User: The target is the Hedgehog/Intein (Hint) domain-containing protein from Gluconobacter, and the binder is a nanobody. Both are numbered sequentially.
Target sequence: MAATTITVGDVVKWRGSLHVIAEIQSGNAALCPVFPTRTIRHRADILIEFPDTLHLGLVDGALIRCEPFVFHNACKLTKDGSLSPALLCRMRRAIEREMDARRVEAGVAKYLVR
Starting nanobody: QVQLVESGGGLVQPGRSLRLSCAASGYDFDHAFFAWYRQAPGKQRELVASIIGFTNTKYADSVKGRFTISRDNGKNTVYLQMNSLKPEDTAVYYCNVITPYYWGQGTQVTVSS

A model of the two together, with the target as the first chain:
């Protein structure tokens, strides 16, 4: 099998759904899911715009949810494309913004310690 | 049901080290966002350290260079390595997946002679 180097910004398929690699470390990956469009979904979503939609085989309004999850079997991921540098930059900024917002919300929200 | 369990606290002398652990369970997948908070008696809860994924970390100024947040390579577990502890670090430490809704009970860290 030809060696394929997976790197940050690559689009990969897992369980039939597309994801973007936000980080790779020691056989693990942080993945942001790609979703079909809706007008308002989640504050961490960013719109995939033309020509990125064309290059990725997506329809208008597809979104990247910039709320990554950790996947521990990165060797099982197969590359399906890559984000443009501009879209990758937008995704990285959106991840940071979501983290920053959550830090503030956790600091000001009332909560019960269990 | 989502649960967060902190462990590793204790009583230590100034200058010593502790490693806190946070095990998260009840999630469908491992979260990339984790943070450690602390609360000293009579004070508001404050952010100590946060991590996105594996290497994207941020720290409170008061702990930068002394504390390190990291993630386990095979478990939904996050660590806080606390070196060069000071009496000012005395607090209950809480981990969180950076949401206002789910908190653990915390682990006490006491730094005194």
């Amino acid at each position: 099998m030809a060696a394929t180097t997976i790197t940050v910004g690559d689009v990969v398929k897992w369980r039939g759904s597309l994801h973007v690699i936000a980080e790779i470390q020691s056989g693990n990956a942080a993945l942001c899911p790609v979703f079909p469009t809706r007008t308002i979904r989640h504050r961490a979503d960013i719109l995939i715009e033309f020509p990125d939609t064309l290059h990725l085989g997506l329809v208008d309004g597809a979104l990247i949810r910039c709320e990554p999850f950790v996947f521990h079997n990165a060797c099982k991921l197969t590359k399906d494309g890559s984000l443009s540098p501009a879209l990758l930059c937008r995704m990285r900024r959106a991840i940071e913004r979501e983290m920053d917002a959550r830090r503030v919300e956790a600091g000001v929200a009332k909560y019960l310690v269990r | 049901q989502v649960q967060l369990v902190e462990s590793g606290g204790g009583l230590v002398q100034p200058g010593r080290s502790l490693r806190l652990s946070c095990a998260a369970s009840g999630y469908d997948f491992d979260h990339a966002f984790f943070a450690w908070y602390r609360q000293a008696p009579g004070k508001q809860r404050e952010l100590v350290a946060s991590i996105i994924g594996f290497t994207n970390t941020k720290y409170a100024d008061s702990v930068k260079g002394r504390f390190t947040i990291s993630r386990d390579n095979g478990k939904n577990t996050v660590y806080l390595q606390m070196n060069s502890l000071k009496p000012e670090d005395t607090a209950v430490y809480y981990c969180n997946v950076i949401t206002p809704y789910y908190w653990g009970q915390g682990t006490q860290v006491t730094v005194s002679s």
The structures and the effects discussed here all come from a structure prediction model, not from measurement, and real binding may differ. The first trial edits CDR1 of the nanobody: F33→P. What happens?

Reply: This edit is predicted to be deleterious, so the starting design remains the best design so far. F33 lies against the target's P68, I95, E98, M99 and R102. With P33, the model no longer places the residue reliably against the target. Proline is smaller and has no aromatic ring, which probably costs much of that contact.

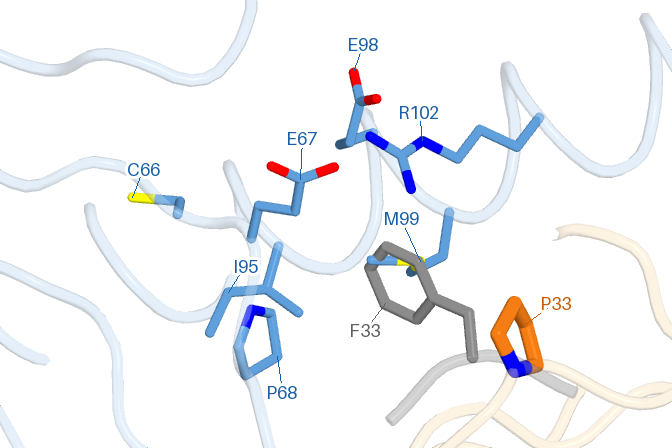
Close-up of F33→P, with the old side chain in gray, the new one in orange, and the target's residues, including P68, M99 and R102, in blue. The close-ups each come from a single predicted structure, whose polar contacts are dashed; the description keeps to bonds found in a majority of the models.

User: Next is CDR2, with G53→M. How does that do?

Reply: Computed binding goes up, and M53 is carried forward. G53 makes only marginal contact with the target's E23. M53 reaches A22, E23, A30 and P68, and the neighboring F54 gains contact with I24 and A30. Two contacts disappear: I52 with I95, and R71 with V70. The likely benefit is that a long nonpolar side chain covers surface that glycine, having none, leaves bare.

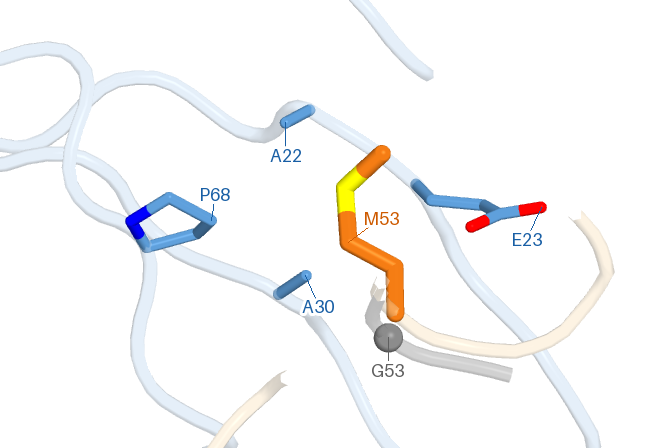
Close-up of G53→M beside the target's A22, E23, A30 and P68.

User: Now CDR3: Y101→D, on the design carrying M53.

Reply: The nanobody is predicted to bind more weakly, so Y101 stays. It hydrogen-bonds to the target's E105 and packs against E105 and A106, whereas D101 only grazes A106. Aspartate is smaller and negatively charged, a poor match for a glutamate, which probably explains the loss.

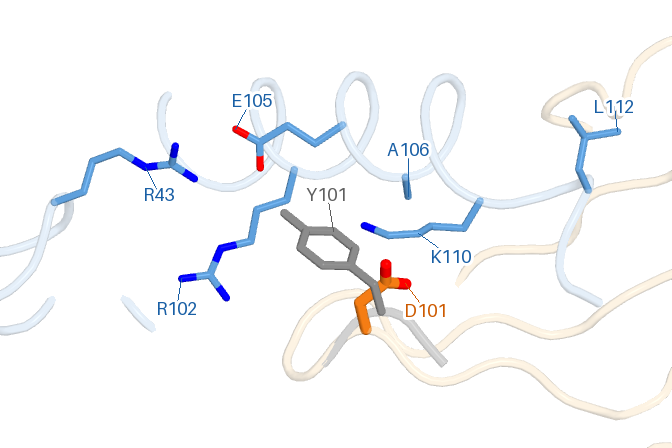
Close-up of Y101→D near the target's R102, E105 and A106.

User: Back in CDR2, what does I52→T do?

Reply: It is strongly deleterious by prediction, and the best design so far keeps I52. That isoleucine packs against the target's M99 and R103. Once it is threonine, the model has no dependable placement for the residue at the interface. A polar hydroxyl is probably a poor substitute for a fully nonpolar side chain next to M99.

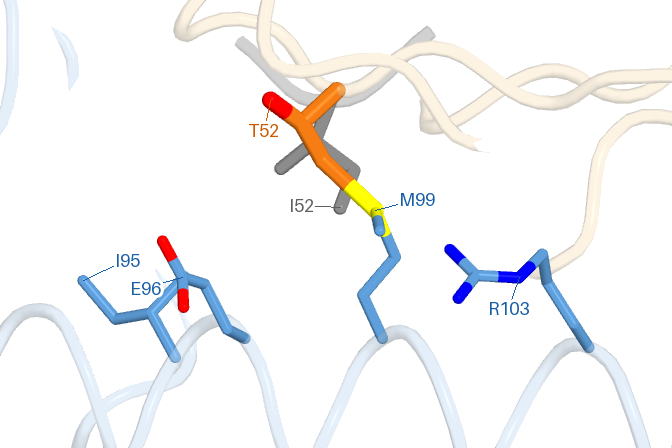
Close-up of I52→T with the target's I95, E96, M99 and R103.

User: And I52→V at the same position?

Reply: This one is predicted to be beneficial, and V52 joins the best design so far. V52 keeps the contact with the target's M99 but gives up the one with R103, so a contact count would not have foretold the gain. Valine is close to threonine in size but nonpolar, which suggests that polarity, more than lost bulk, was threonine's problem.

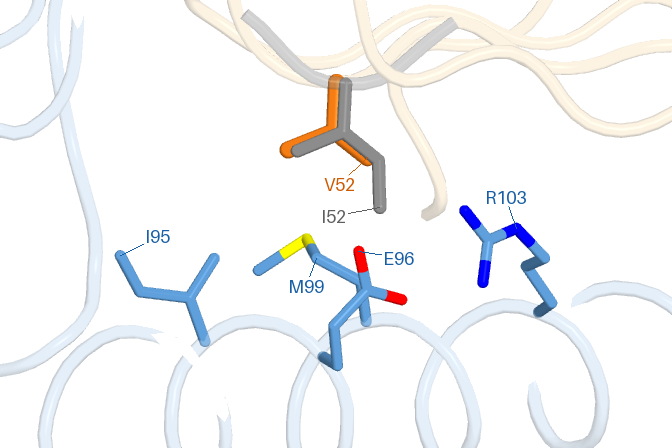
Close-up of I52→V with the target's I95, E96, M99 and R103.

User: Then V52→L, one step larger?

Reply: Computed binding goes down, and V52 is kept. L52 still touches the target's M99, but the surroundings shift: H31 and M53 gain contact with F69, while A32 loses P68 and F69, and M53 loses A22. The extra bulk may be what disturbs these neighbors.

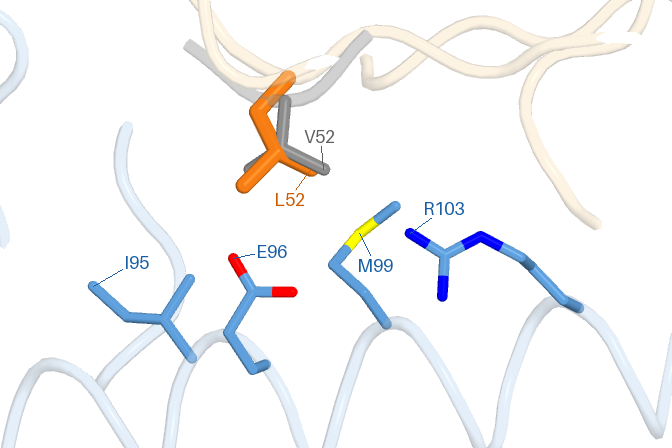
Close-up of V52→L with the target's I95, E96, M99 and R103.

User: Next door but two is T55, also in CDR2. What about T55→K?

Reply: The edit is predicted to be deleterious, so T55 stays. T55 both hydrogen-bonds to the target's E23 and packs against it; K55 retains only the packing. Lysine's positive charge might be expected to suit a glutamate, but no salt bridge appears in the model, and the lost hydrogen bond is the likelier influence.

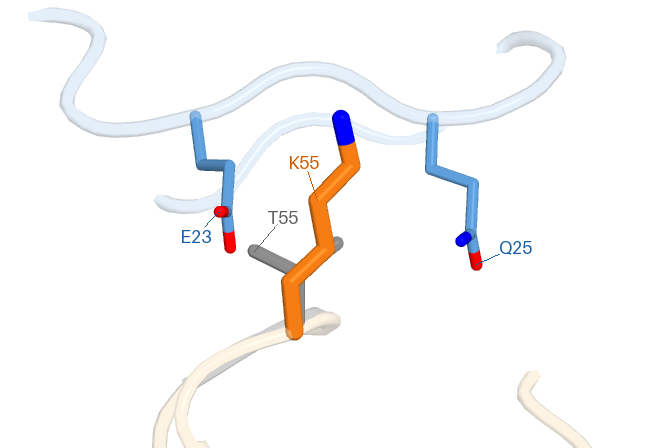
Close-up of T55→K beside the target's E23 and Q25.

User: In CDR3, how does I98→L fare?

Reply: It is predicted to bind more tightly, and L98 is carried forward. The listed contacts are the same before and after: both side chains pack against the target's R102 and R103. The two residues are equally nonpolar and alike in size, so the contacts leave the gain unexplained.

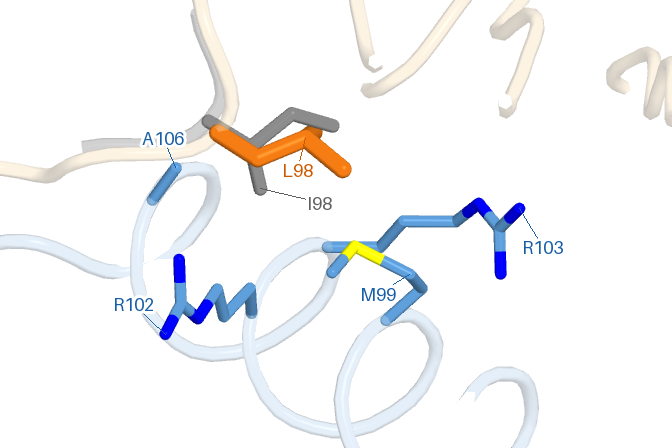
Close-up of I98→L with the target's M99, R102, R103 and A106.

User: Now a larger side chain in CDR1: A32→I.

Reply: Computed binding drops sharply, and A32 stays. The alanine sits against the target's P68 and F69. I32 keeps P68 but exchanges F69 for V70, and nearby F29 loses its own contact with F69. New contacts do form elsewhere, from T55's backbone to E23 and from P100 to A109, without making up for it. Isoleucine is probably too big for this spot.

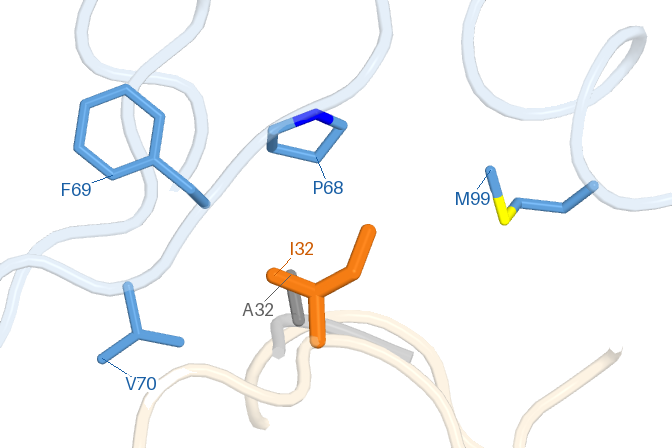
Close-up of A32→I with the target's P68, F69, V70 and M99.

User: What about F54→L in CDR2?

Reply: The prediction is weaker binding, so F54 remains. Its backbone hydrogen bond to the target's E23 survives, as does packing against E23, I24, Q25, N28, A29 and V70; only the contact with A30 goes. Leucine is smaller and lacks the aromatic ring, so it probably fills this broad contact area less well.

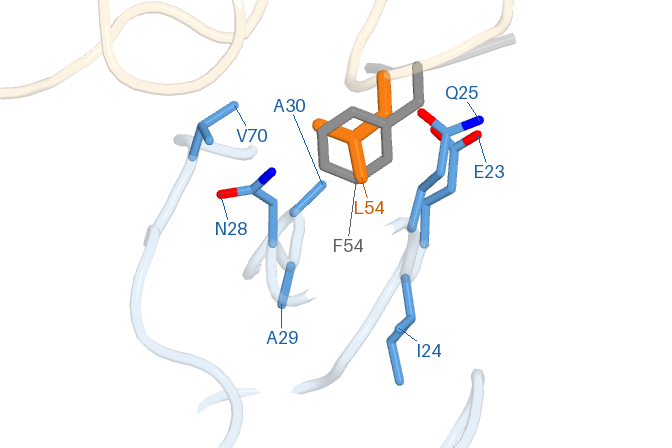
Close-up of F54→L among the target's E23, I24, N28, A30 and V70.

User: Position 98 again, this time with a charge: L98→D.

Reply: This is predicted to be deleterious, and L98 is retained. An acid facing the target's R102 and R103 sounds promising, yet D98 shows no salt bridge. It loses the packing on both arginines and has only a backbone hydrogen bond to R102. L47 also loses R103, though F33 gains it. The nonpolar packing seems to matter more here than the opposite charge.

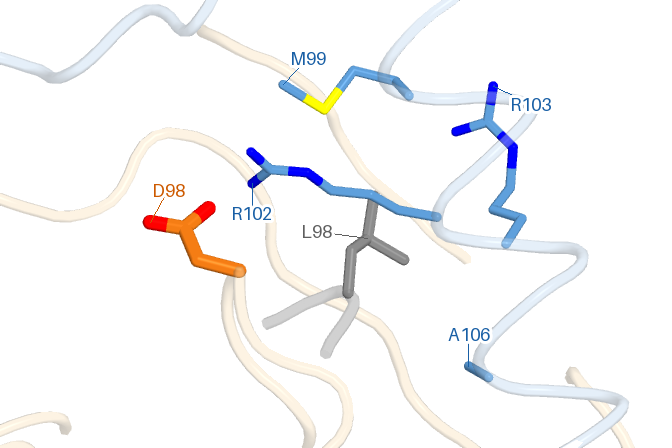
Close-up of L98→D with the target's M99, R102, R103 and A106.

User: Two edits together next: A32→G in CDR1 + P100→W in CDR3.

Reply: The pair is predicted to bind more weakly, so neither edit is kept. G32 forms a backbone-to-backbone hydrogen bond with the target's P68 but no longer packs on P68 and F69. P100 packs on Y111, while W100 finds no stable partner on the target. Both positions lose side-chain packing, and the trial cannot say which loss counts for more.

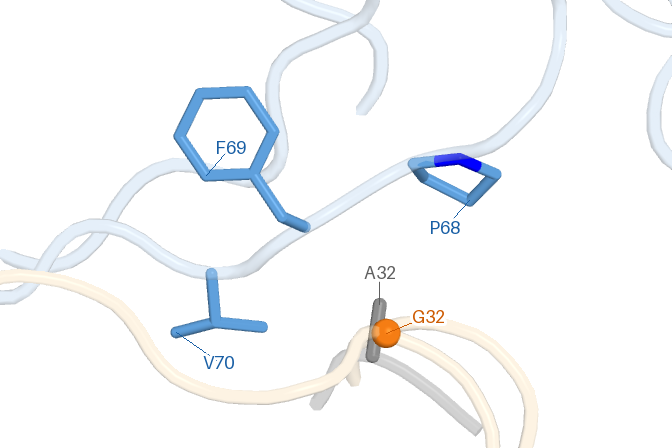
Close-up of A32→G with the target's P68, F69 and V70.

User: And N96→V, at the start of CDR3?

Reply: Computed binding goes down, and N96 stays. It has only a slight contact with the target's A106, and V96 has none that lasts. Meanwhile, L98's backbone gains a hydrogen bond to R102, T99 reaches E67, and Y101 reaches R102. These contacts do not explain the result; the cause may lie within the nanobody itself.

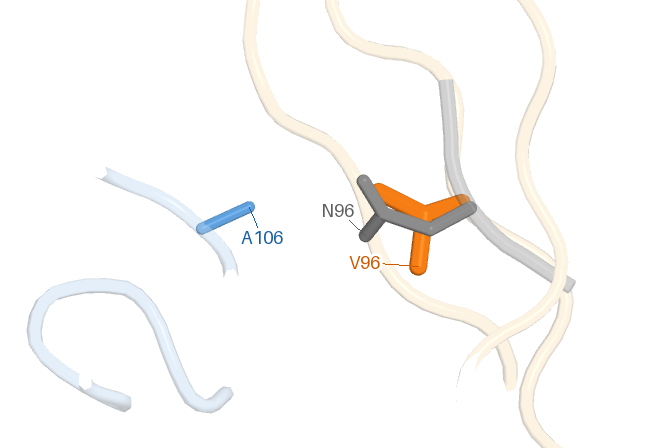
Close-up of N96→V near the target's A106.

User: Another pair: S50→Y in CDR2 + Y101→F in CDR3.

Reply: The combination is predicted to be strongly deleterious, and both edits are dropped. S50 hydrogen-bonds to the target's R103 and packs on it; Y50 packs on M99 and R103 without that bond. K58 loses its salt bridge with D100 and its contact with R103, and L98 loses R103 too. Residue 101 has no lasting target contact in either version. Crowding by Y50 is a plausible cause, but the edits were not separated.

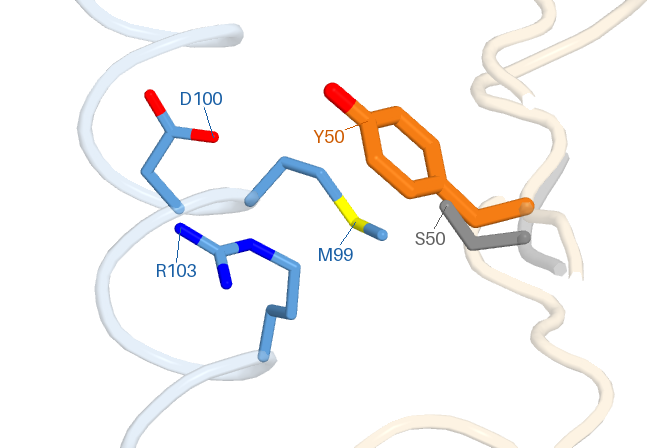
Close-up of S50→Y with the target's M99, D100 and R103.

User: Does a longer, flexible side chain suit position 98? The edit is L98→M.

Reply: Binding is predicted to weaken, so L98 is kept. M98 holds on to the target's R102 and R103 and adds M99, while F33 gains P68. On contacts alone this looks like an improvement, so they do not account for the outcome.

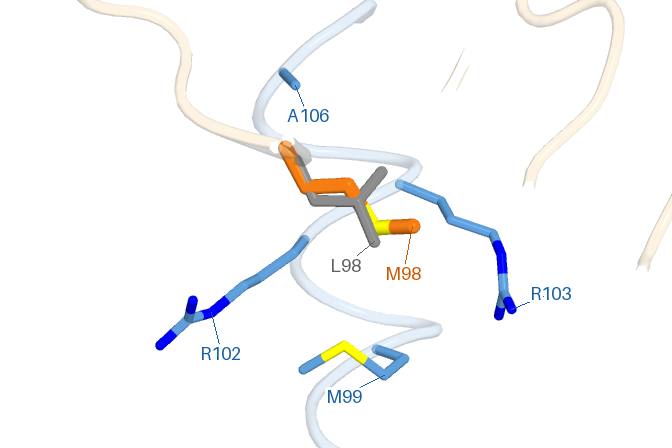
Close-up of L98→M with the target's M99, R102, R103 and A106.

User: S50→W, now as a single edit?

Reply: It is strongly deleterious in the predictions, and S50 stays. W50 packs on the target's M99 and R103 but lacks serine's hydrogen bond to R103. Y37 loses G107 and K58 loses R103, although F33 gains P68. With no second edit to share the blame, this supports the idea that a large aromatic residue crowds position 50.

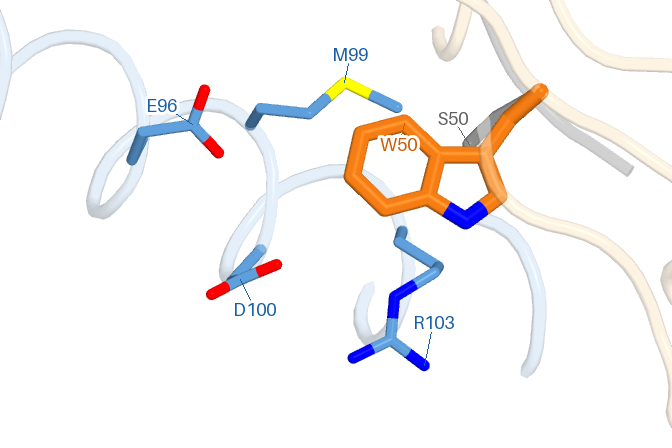
Close-up of S50→W with the target's E96, M99, D100 and R103.

User: Two CDR1 edits at once: F29→L + F33→Y.

Reply: Together they are predicted to be beneficial, and both enter the best design so far. L29 keeps the contacts F29 has, with the target's W14 and F69. F33 touches E67 and M99; Y33 packs on P68 and M99 and adds a hydrogen bond to R102. Tyrosine keeps the aromatic ring and brings a hydroxyl, a probable advantage, but the trial does not isolate either edit's share.

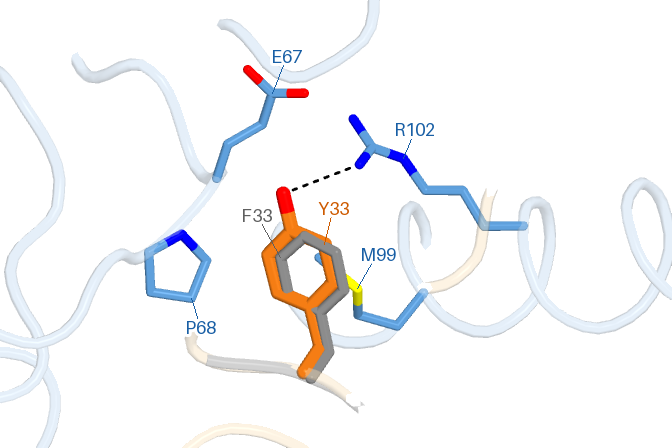
Close-up of F33→Y with the target's E67, P68, M99 and R102.

User: Next pair: L29→Y in CDR1 + N56→H in CDR2.

Reply: The predicted effect is neutral, so the best design so far is unchanged. Y29 keeps the target's F69 but loses W14. The hydrogen bond from N56 to E96 is replaced by one from H56 to E23, and K58 loses its salt bridge with E96. Gains and losses may cancel, though which edit contributes what is unknown.

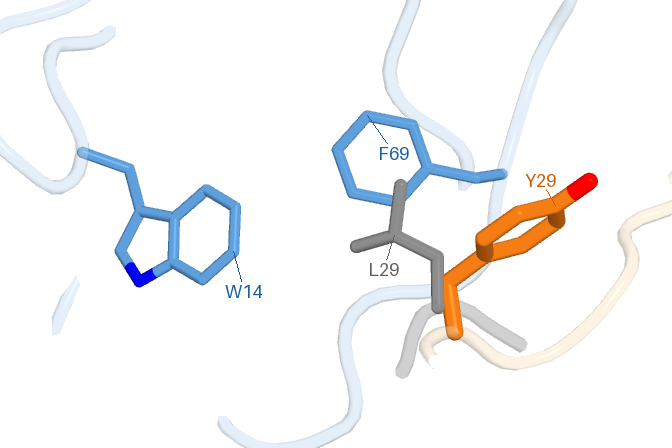
Close-up of L29→Y with the target's W14 and F69.

User: And Y102→R, late in CDR3?

Reply: Computed binding goes down, and Y102 stays. Y102 has no lasting target contact; R102 of the nanobody packs on the target's R114, placing two positive charges close together, which is probably unfavorable. Y33 also loses its hydrogen bond to the target's own R102, and Y37 loses A106. Y101 regains E105 and A106, but that is not enough.

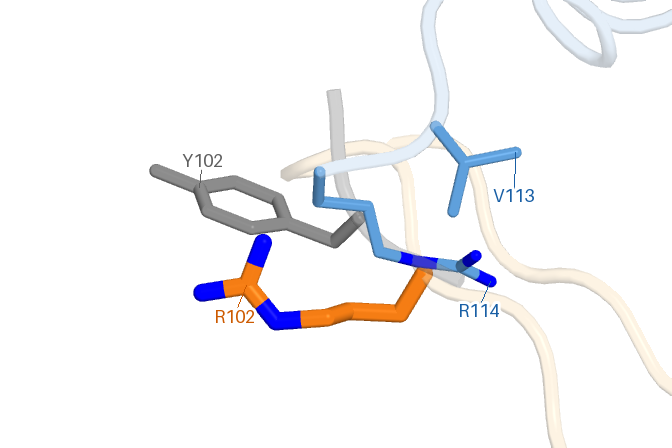
Close-up of Y102→R with the target's V113 and R114.

User: That was the last trial. Where does the design end up?

Reply: The overall best is the starting nanobody with F29→L + F33→Y + I52→V + G53→M + I98→L. It is predicted to bind far more tightly than the start, and the model is confident of its interface.
Final nanobody: QVQLVESGGGLVQPGRSLRLSCAASGYDLDHAYFAWYRQAPGKQRELVASIVMFTNTKYADSVKGRFTISRDNGKNTVYLQMNSLKPEDTAVYYCNVLTPYYWGQGTQVTVSS

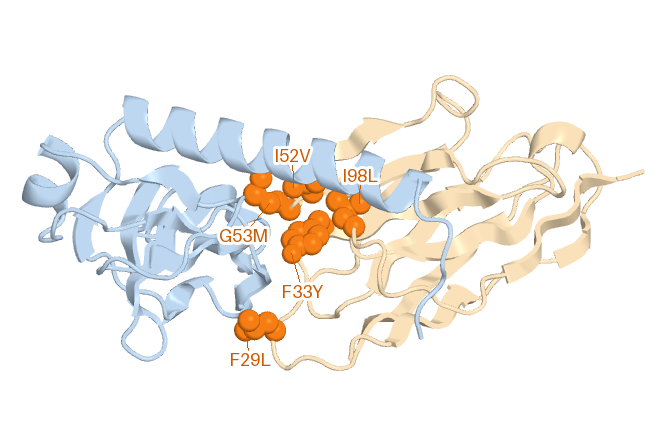
The whole final complex, with the target in pale blue, the nanobody in pale orange, and the side chains that differ from the start as orange spheres.

User: So what does this target want from a binder?

Reply: The predictions favor a mostly nonpolar surface, with polar contacts at particular points. In CDR2, position 52 calls for a compact nonpolar side chain: valine does better than isoleucine or leucine, and threonine does much worse. Methionine at 53 covers the target's A22, E23, A30 and P68, where glycine leaves a gap. F54 should stay aromatic and large, and T55 should keep its hydrogen bond to E23. Position 50 wants to stay small, since tryptophan alone is strongly unfavorable and tyrosine fails in a pair.

In CDR1, position 32 suits alanine. Isoleucine is much worse, and glycine does poorly, though only alongside another edit. An aromatic residue looks right at 33, where proline fails; tyrosine's gain over phenylalanine came together with F29→L, so its own value is uncertain. Position 29 seems to accept leucine or tyrosine, again judged only in pairs.

In CDR3, leucine is favored at 98, against the target's R102 and R103. Isoleucine, methionine and aspartate all rank lower, so neither more contacts nor an opposite charge guarantees a gain. Avoid an acid at 101, near E105, and a positive charge at 102, near R114.

D30, which bonds to V70 and H72, and K58, which forms salt bridges with E96 and D100, also appear to carry the final interface. Neither was edited, so their importance is inferred from contacts alone.